Interviewer: How does a minibinder grip a helical surface where small hydrophobic patches lie among many charged side chains, most of them acidic? The target is a HEPN domain-containing protein.

Target sequence: MREEARLLWEQALEDLKTAEVLIEVKRYYASVFFSQQAAEKALKALYIEVKREFPPKTHSLLRLSNELGIKDEEIIDAVLDLNPEYIVTRYPDAANEVPAKIYNERIAVEHLEKAKKVIEFCRQKLGL

Starting binder: SSLYEEIVAALRKRRSDEVGKDFIEYLEEKYEDYDGDDDDFIDFFVEVFDEFFSSDFFLRFFLQ

Predicted starting complex, target first:
Amino acid sequence: MREEARLLWEQALEDLKTAEVLIEVKRYYASVFFSQQAAEKALKALYIEVKREFPPKTHSLLRLSNELGIKDEEIIDAVLDLNPEYIVTRYPDAANEVPAKIYNERIAVEHLEKAKKVIEFCRQKLGL
Amino acid sequence: SSLYEEIVAALRKRRSDEVGKDFIEYLEEKYEDYDGDDDDFIDFFVEVFDEFFSSDFFLRFFLQ
């Protein structure tokens, strides 16, 4: 595996571990952010290995997935759910209309599990 | 307990590996100058995390 892809993959695993820690300390919004980041880095690592190019500078998991040709419905569903969480952090006015109680333990656990599905898909494609 | 103390305790419980220990030490060093409250701490934590885990990527790929 290319060095850049390996570093992104390892960073994805660190993001995922951090998402778990943040659930334990009840910081559910932050956990969701790290789950999105973990999936993004795993997809970018796969992109480098499959395309042999720099990944686009995007936070859109859907764009990365489409360019990778991912057709697995379970993975696309996970990507779609994880994708909006980055948009919420990029538009603070919309986040100010979404009270903290929208991000609860159940939602954070669901996003963590979806990030794990994306990461496992990438792991298999990378031969790890 | 502050959020910092809770996060460090959770990290110590979950991370006994070398990378985890190194990150905890880095976080502790950066926290010495932290003067915010718990509400601001998550942004600080994310910044420290990105500094620690992203620096090797830049050094190995763009600066080395």

Designer: The starting design meets it mainly with helices 1 and 3, mixing nonpolar packing with salt bridges. All structures here, and all verdicts on whether a substitution helps, harms or preserves binding, are computed rather than measured.

Interviewer: Binder F53, in helix 3, lies against target E14 and makes a backbone hydrogen bond to target Q11. What does F53M do?

Designer: Predicted binding is about the same, so F53 stays. Methionine keeps both interactions and also packs against Q11, while the pose shifts to bring binder F58 onto target E10, Q11 and E14. An aromatic ring seems dispensable here.

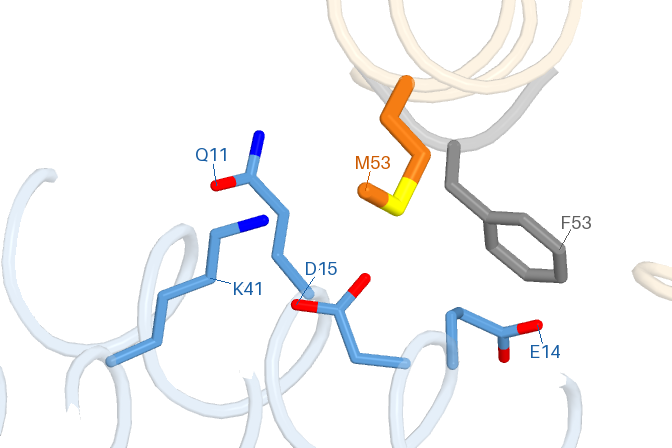
F53M near target Q11, E14, D15 and K41, with the old side chain gray, the new one orange and target residues blue. Throughout, dashed lines are the polar contacts of just the one model drawn; only those that persist from model to model count as bonds in the text.

Interviewer: In helix 1, binder L3 rests on target V25 and R27. How does L3Y fare?

Designer: It is predicted to weaken binding greatly, and the variant has no reliable placement on the target. Tyrosine may be too bulky or too polar for this spot.

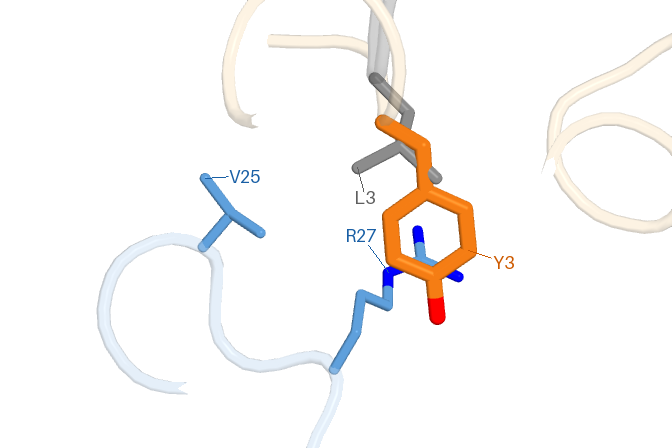
L3Y beside target V25 and R27.

Interviewer: What about D38E, where the helix 3 aspartate only grazes target R27?

Designer: The variant is far less likely to bind, by the model, and its position is uncertain. The charge is unchanged, and so slight a contact doesn't explain the loss.

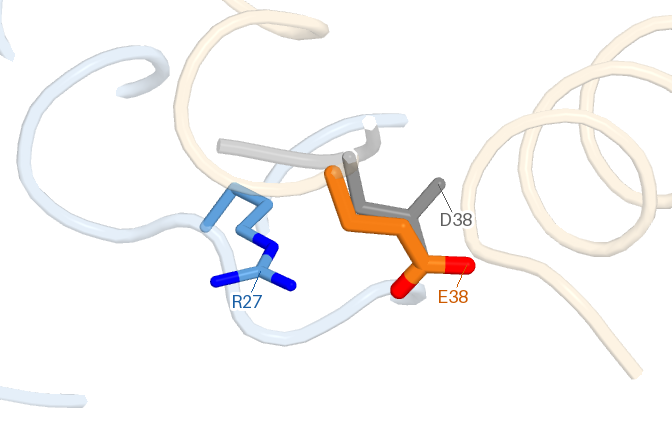
D38E with target R27.

Interviewer: Further along that helix, binder I42 sits against target R27 and A30. What happens with I42M?

Designer: This is predicted to destabilize the complex severely, leaving no trustworthy pose. Branched, fairly rigid isoleucine may fit this patch in a way that flexible methionine cannot.

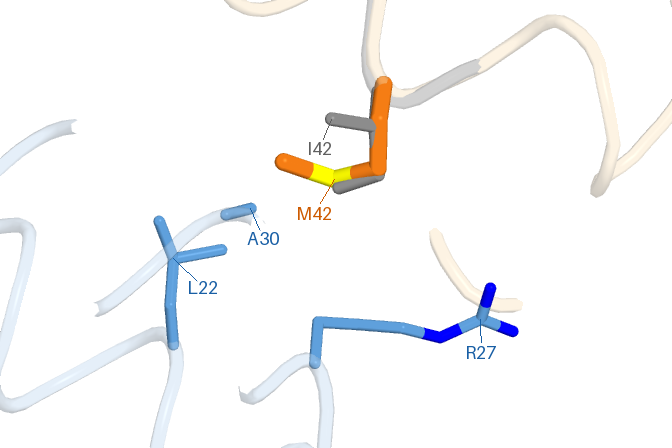
I42M among target L22, R27 and A30.

Interviewer: Binder R15, in a loop, forms a salt bridge with target E14 but also lies against the like-charged target K17. And R15E?

Designer: Reversing the charge is predicted to weaken binding. The glutamate finds no lasting partner, although binder A10 now touches target V21 and binder R14 touches target K17. The bridge to E14 probably outweighs any repulsion from K17.

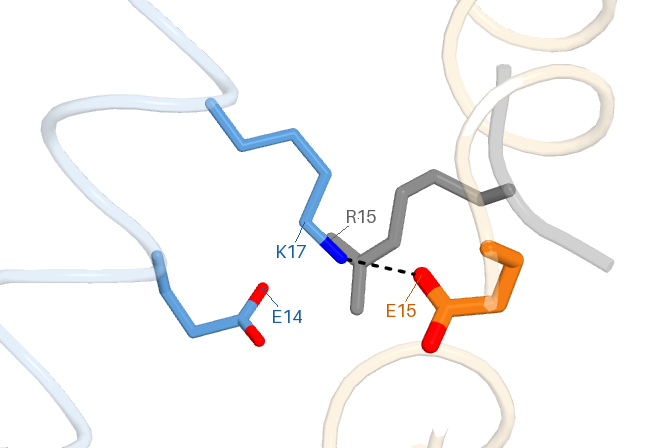
R15E near target E14 and K17.

Interviewer: Binder F44, in helix 3, has no consistent contact with the target. Does F44Y matter?

Designer: It is predicted to strengthen binding, and this variant becomes the best design so far. Y44 makes no regular contact either, but the pose shifts: binder F58 meets target E10 and E14, and binder F62 meets E10. The effect seems indirect, and these contacts may not explain it, since F53M gains similar ones without benefit.

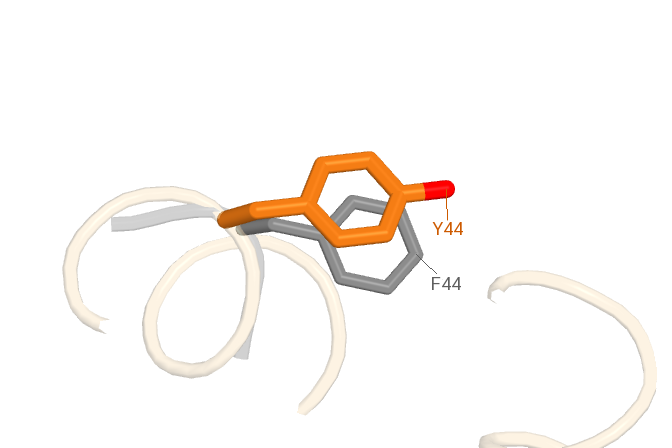
F44Y, with no target residue close enough to draw.

Interviewer: Its neighbour, binder D43, also lacks a steady target partner. What does D43E do with Y44 in place?

Designer: By the model, binding becomes much less likely, with no dependable pose. The interface contacts offer no explanation.

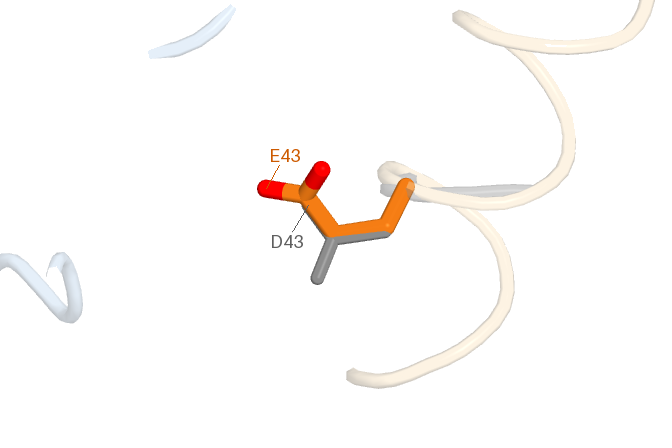
D43E, with no target residue within drawing distance.

Interviewer: And I42M on the Y44 design, where the isoleucine still touches target R27 and A30?

Designer: Again it is predicted to weaken binding sharply, and the binder cannot be placed with confidence. The same result in two backgrounds suggests that shape matters here as well as hydrophobicity.

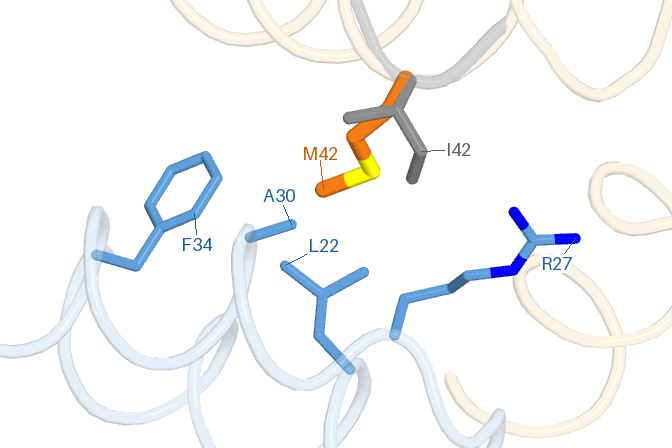
I42M with target L22, R27, A30 and F34.

Interviewer: L3Q puts an amide where leucine covers target V25 and R27. What follows?

Designer: The complex is predicted to be strongly destabilized, and no clear arrangement emerges. Glutamine and tyrosine both bring polar groups, so this patch probably prefers a purely aliphatic partner.

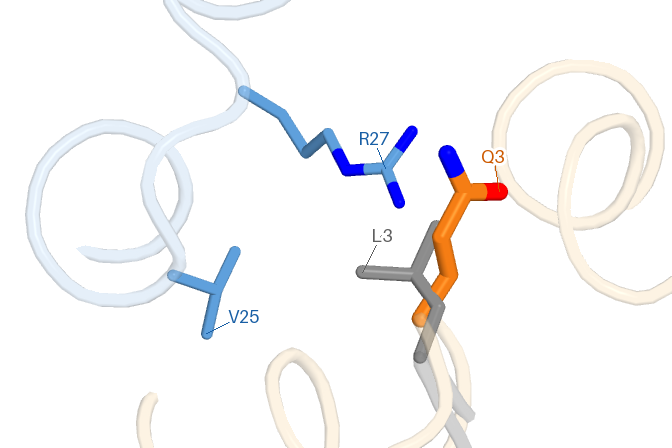
L3Q beside target V25 and R27.

Interviewer: Binder R14, in helix 1, forms salt bridges with target E20 and E24 and leans on target V21. How does R14K compare?

Designer: It is predicted to weaken binding greatly. Lysine keeps only the E24 bridge. Arginine's longer reach and broad guanidinium group probably let it serve two carboxylates at once, which positive charge alone does not ensure.

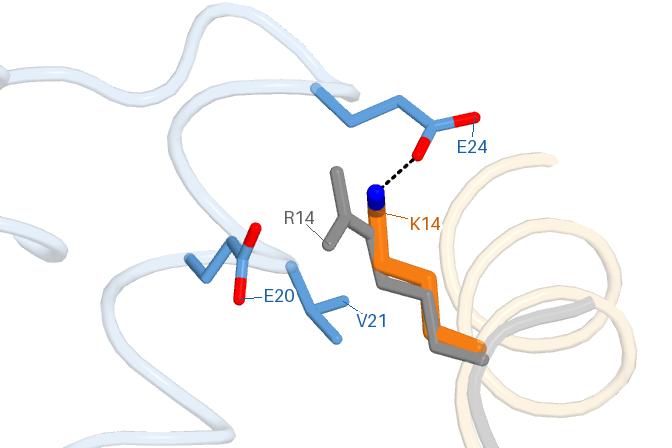
R14K with target E20, V21 and E24.

Interviewer: In helix 3, binder F49 contacts target E14, D15, T18 and F34. What about F49H?

Designer: That is predicted to stabilize the complex, so H49 joins Y44 in the best design so far. Histidine gives up E14, keeps the other three contacts and adds a hydrogen bond to T18. A polar ring probably suits this partly polar patch. Elsewhere, binder V46 gains target F33, binder F58 leaves target E10 and E14, and binder F62 moves from E10 to target K44 and F54.

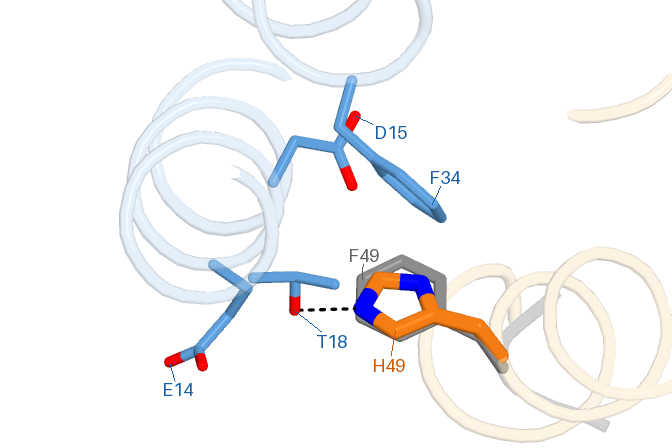
F49H among target E14, D15, T18 and F34.

Interviewer: With H49 present, binder D43 still has no regular target contact. How does D43E fare now?

Designer: Once more the variant is far less likely to bind, by the model, and its pose is unresolved. Aspartate may support the binder's local structure, but that is conjecture.

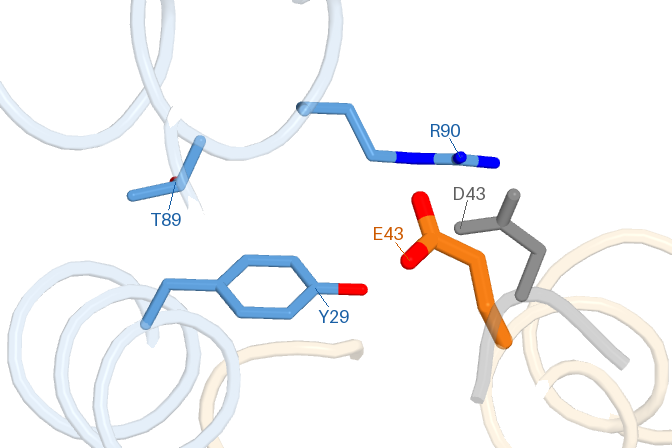
D43E with target Y29, T89 and R90.

Interviewer: In helix 4, binder F61 just brushes target K57. What does F61I do?

Designer: Predicted binding weakens drastically, with no convincing placement. That faint contact hardly accounts for it. The ring may help the binder's own packing, or a beta-branched residue may disturb the helix at this point.

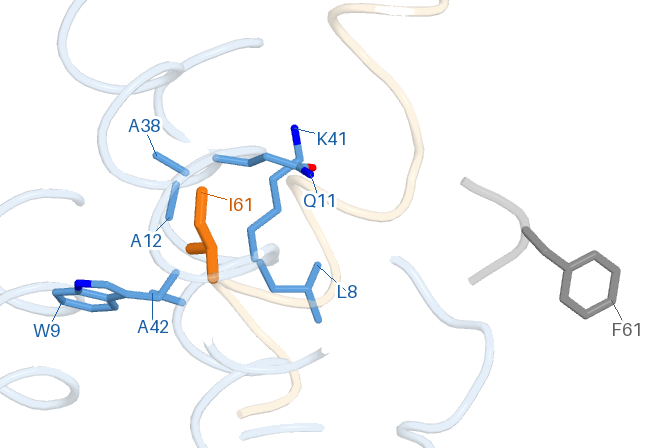
F61I near target residues including L8, W9, Q11 and K41.

Interviewer: F53Y adds a hydroxyl to the residue that touches target E14 and has the backbone hydrogen bond to target Q11. What is the result?

Designer: It is predicted to destabilize the complex greatly. Y53 lies against Q11 but loses both original interactions. Binder K13 loses its bridge to target E24, and binder R15 leaves target K17. New contacts don't compensate: binder A10 touches target V21, and binder D43 and H49 hydrogen-bond to target Y29 and D15, respectively. Since methionine is tolerated, the hydroxyl is the likely difficulty.

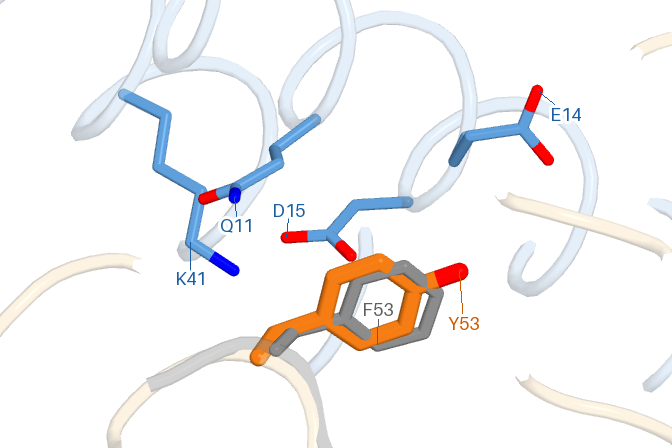
F53Y with target Q11, E14, D15 and K41.

Interviewer: Binder L63, in the terminal loop, rests against target K41. And L63N?

Designer: The model makes this variant much less likely to bind and cannot settle its position. Short, polar asparagine probably cannot replace leucine's nonpolar packing.

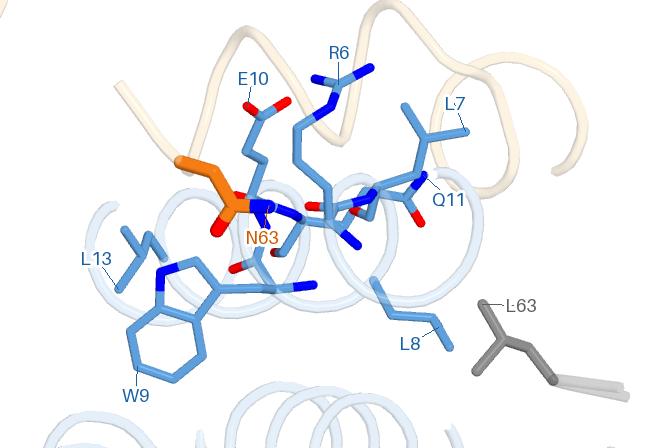
L63N near target residues including R6, L7, E10 and Q11.

Interviewer: R15L removes the charge from the arginine that pairs with target E14 and lies beside target K17. What happens?

Designer: It is predicted to weaken binding severely, with no reliable pose. Neither leucine nor glutamate can form the E14 salt bridge, which supports the idea that this pairing matters.

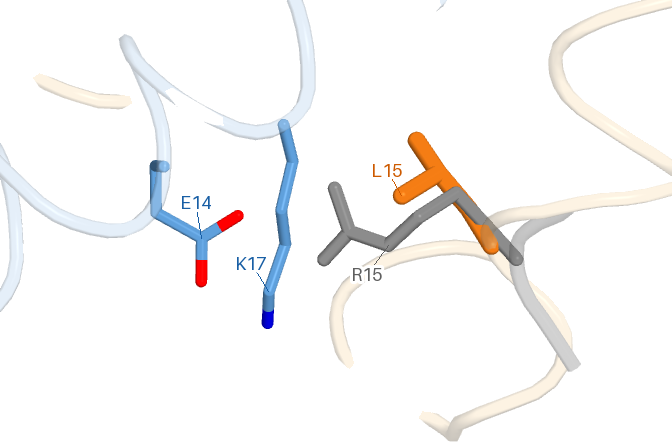
R15L near target E14 and K17.

Interviewer: The binder's C-terminal Q64 makes a backbone hydrogen bond to target H59. What about Q64I?

Designer: Predicted binding is essentially unchanged, and Q64 is kept. Isoleucine only skims H59, so that hydrogen bond seems to contribute little.

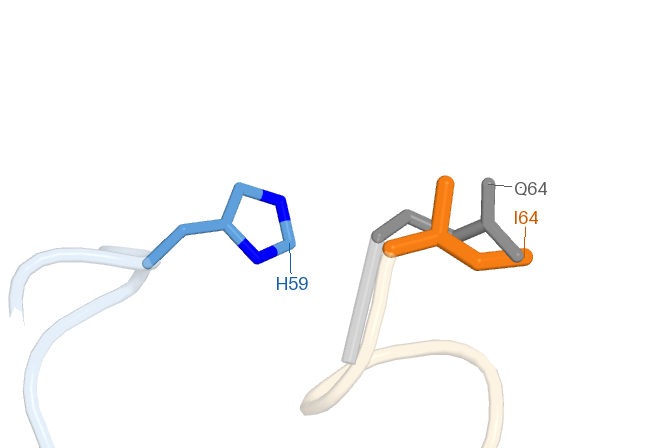
Q64I beside target H59.

Interviewer: Binder H49 touches target D15, T18 and F34, with a hydrogen bond to T18. How does H49L fare?

Designer: The complex is predicted to be far less stable, and its geometry is uncertain. Leucine lacks both the flat ring shared by phenylalanine and histidine and the latter's hydrogen bond, and both features probably count.

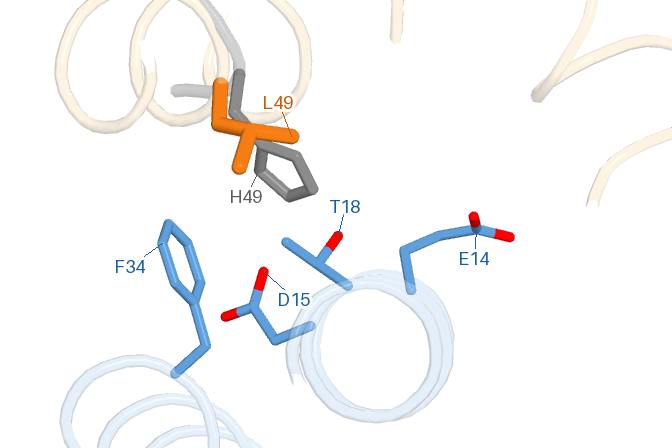
H49L among target E14, D15, T18 and F34.

Interviewer: In helix 4, binder F62 lies on target F54 and has a backbone hydrogen bond to target K44. What does F62V do?

Designer: It is predicted to strengthen binding and is carried forward. V62 packs against target R6 and E10, binder F58 returns to target E10 and E14, and binder L63 trades target K41 for target E3. The smaller side chain may let helix 4 settle along the target's N-terminal helix.

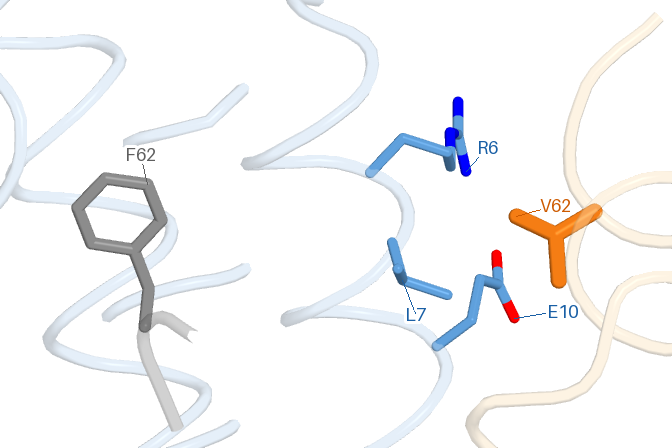
F62V with target R6, L7 and E10.

Interviewer: Which design is best overall?

Designer: The one carrying F44Y/F49H/F62V, which has a confidently modelled interface and is far more likely to bind than the start, by the model.

Its sequence: SSLYEEIVAALRKRRSDEVGKDFIEYLEEKYEDYDGDDDDFIDYFVEVHDEFFSSDFFLRFVLQ

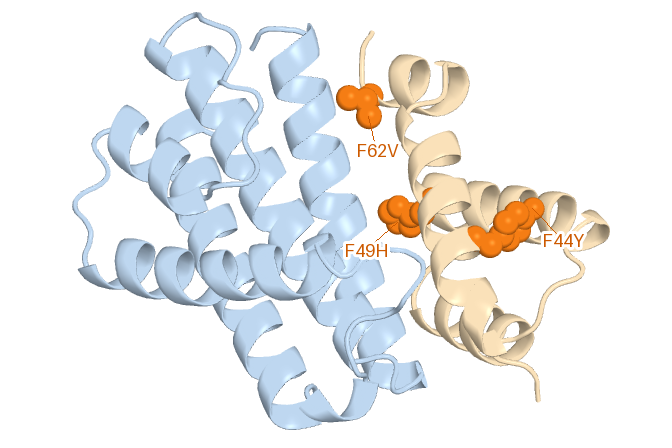
The whole final complex, with the target pale blue, the binder pale orange and the F44Y/F49H/F62V side chains as orange spheres.

Interviewer: So what does this target want from a binder?

Designer: The predictions favor branched aliphatic side chains at binder L3, on target V25 and R27, and at binder I42, on target R27 and A30. Binder I7, L11, F45 and V46 extend the nonpolar packing over target V21, L22, V25, F33 and F34, though no variant tests them. For the acids, they favor arginine at binder 14, bridging target E20 and E24, and at binder 15, bridging target E14.

Binder 49 does best with a ring that can hydrogen-bond to target T18, and binder 53 with nonpolar phenylalanine or methionine. A small hydrophobic residue at binder 62 accompanies F58, L59 and L63 in covering the target's N-terminal helix. Tyrosine is preferred at binder 44, apparently indirectly.

The predictions argue against polar replacements at binder 3, 53 and 63, methionine at 42, leucine at 49 and loss of either arginine. They also favor leaving binder D38, D43 and F61 alone: even with little or no target contact, a seemingly mild substitution can carry a large predicted cost.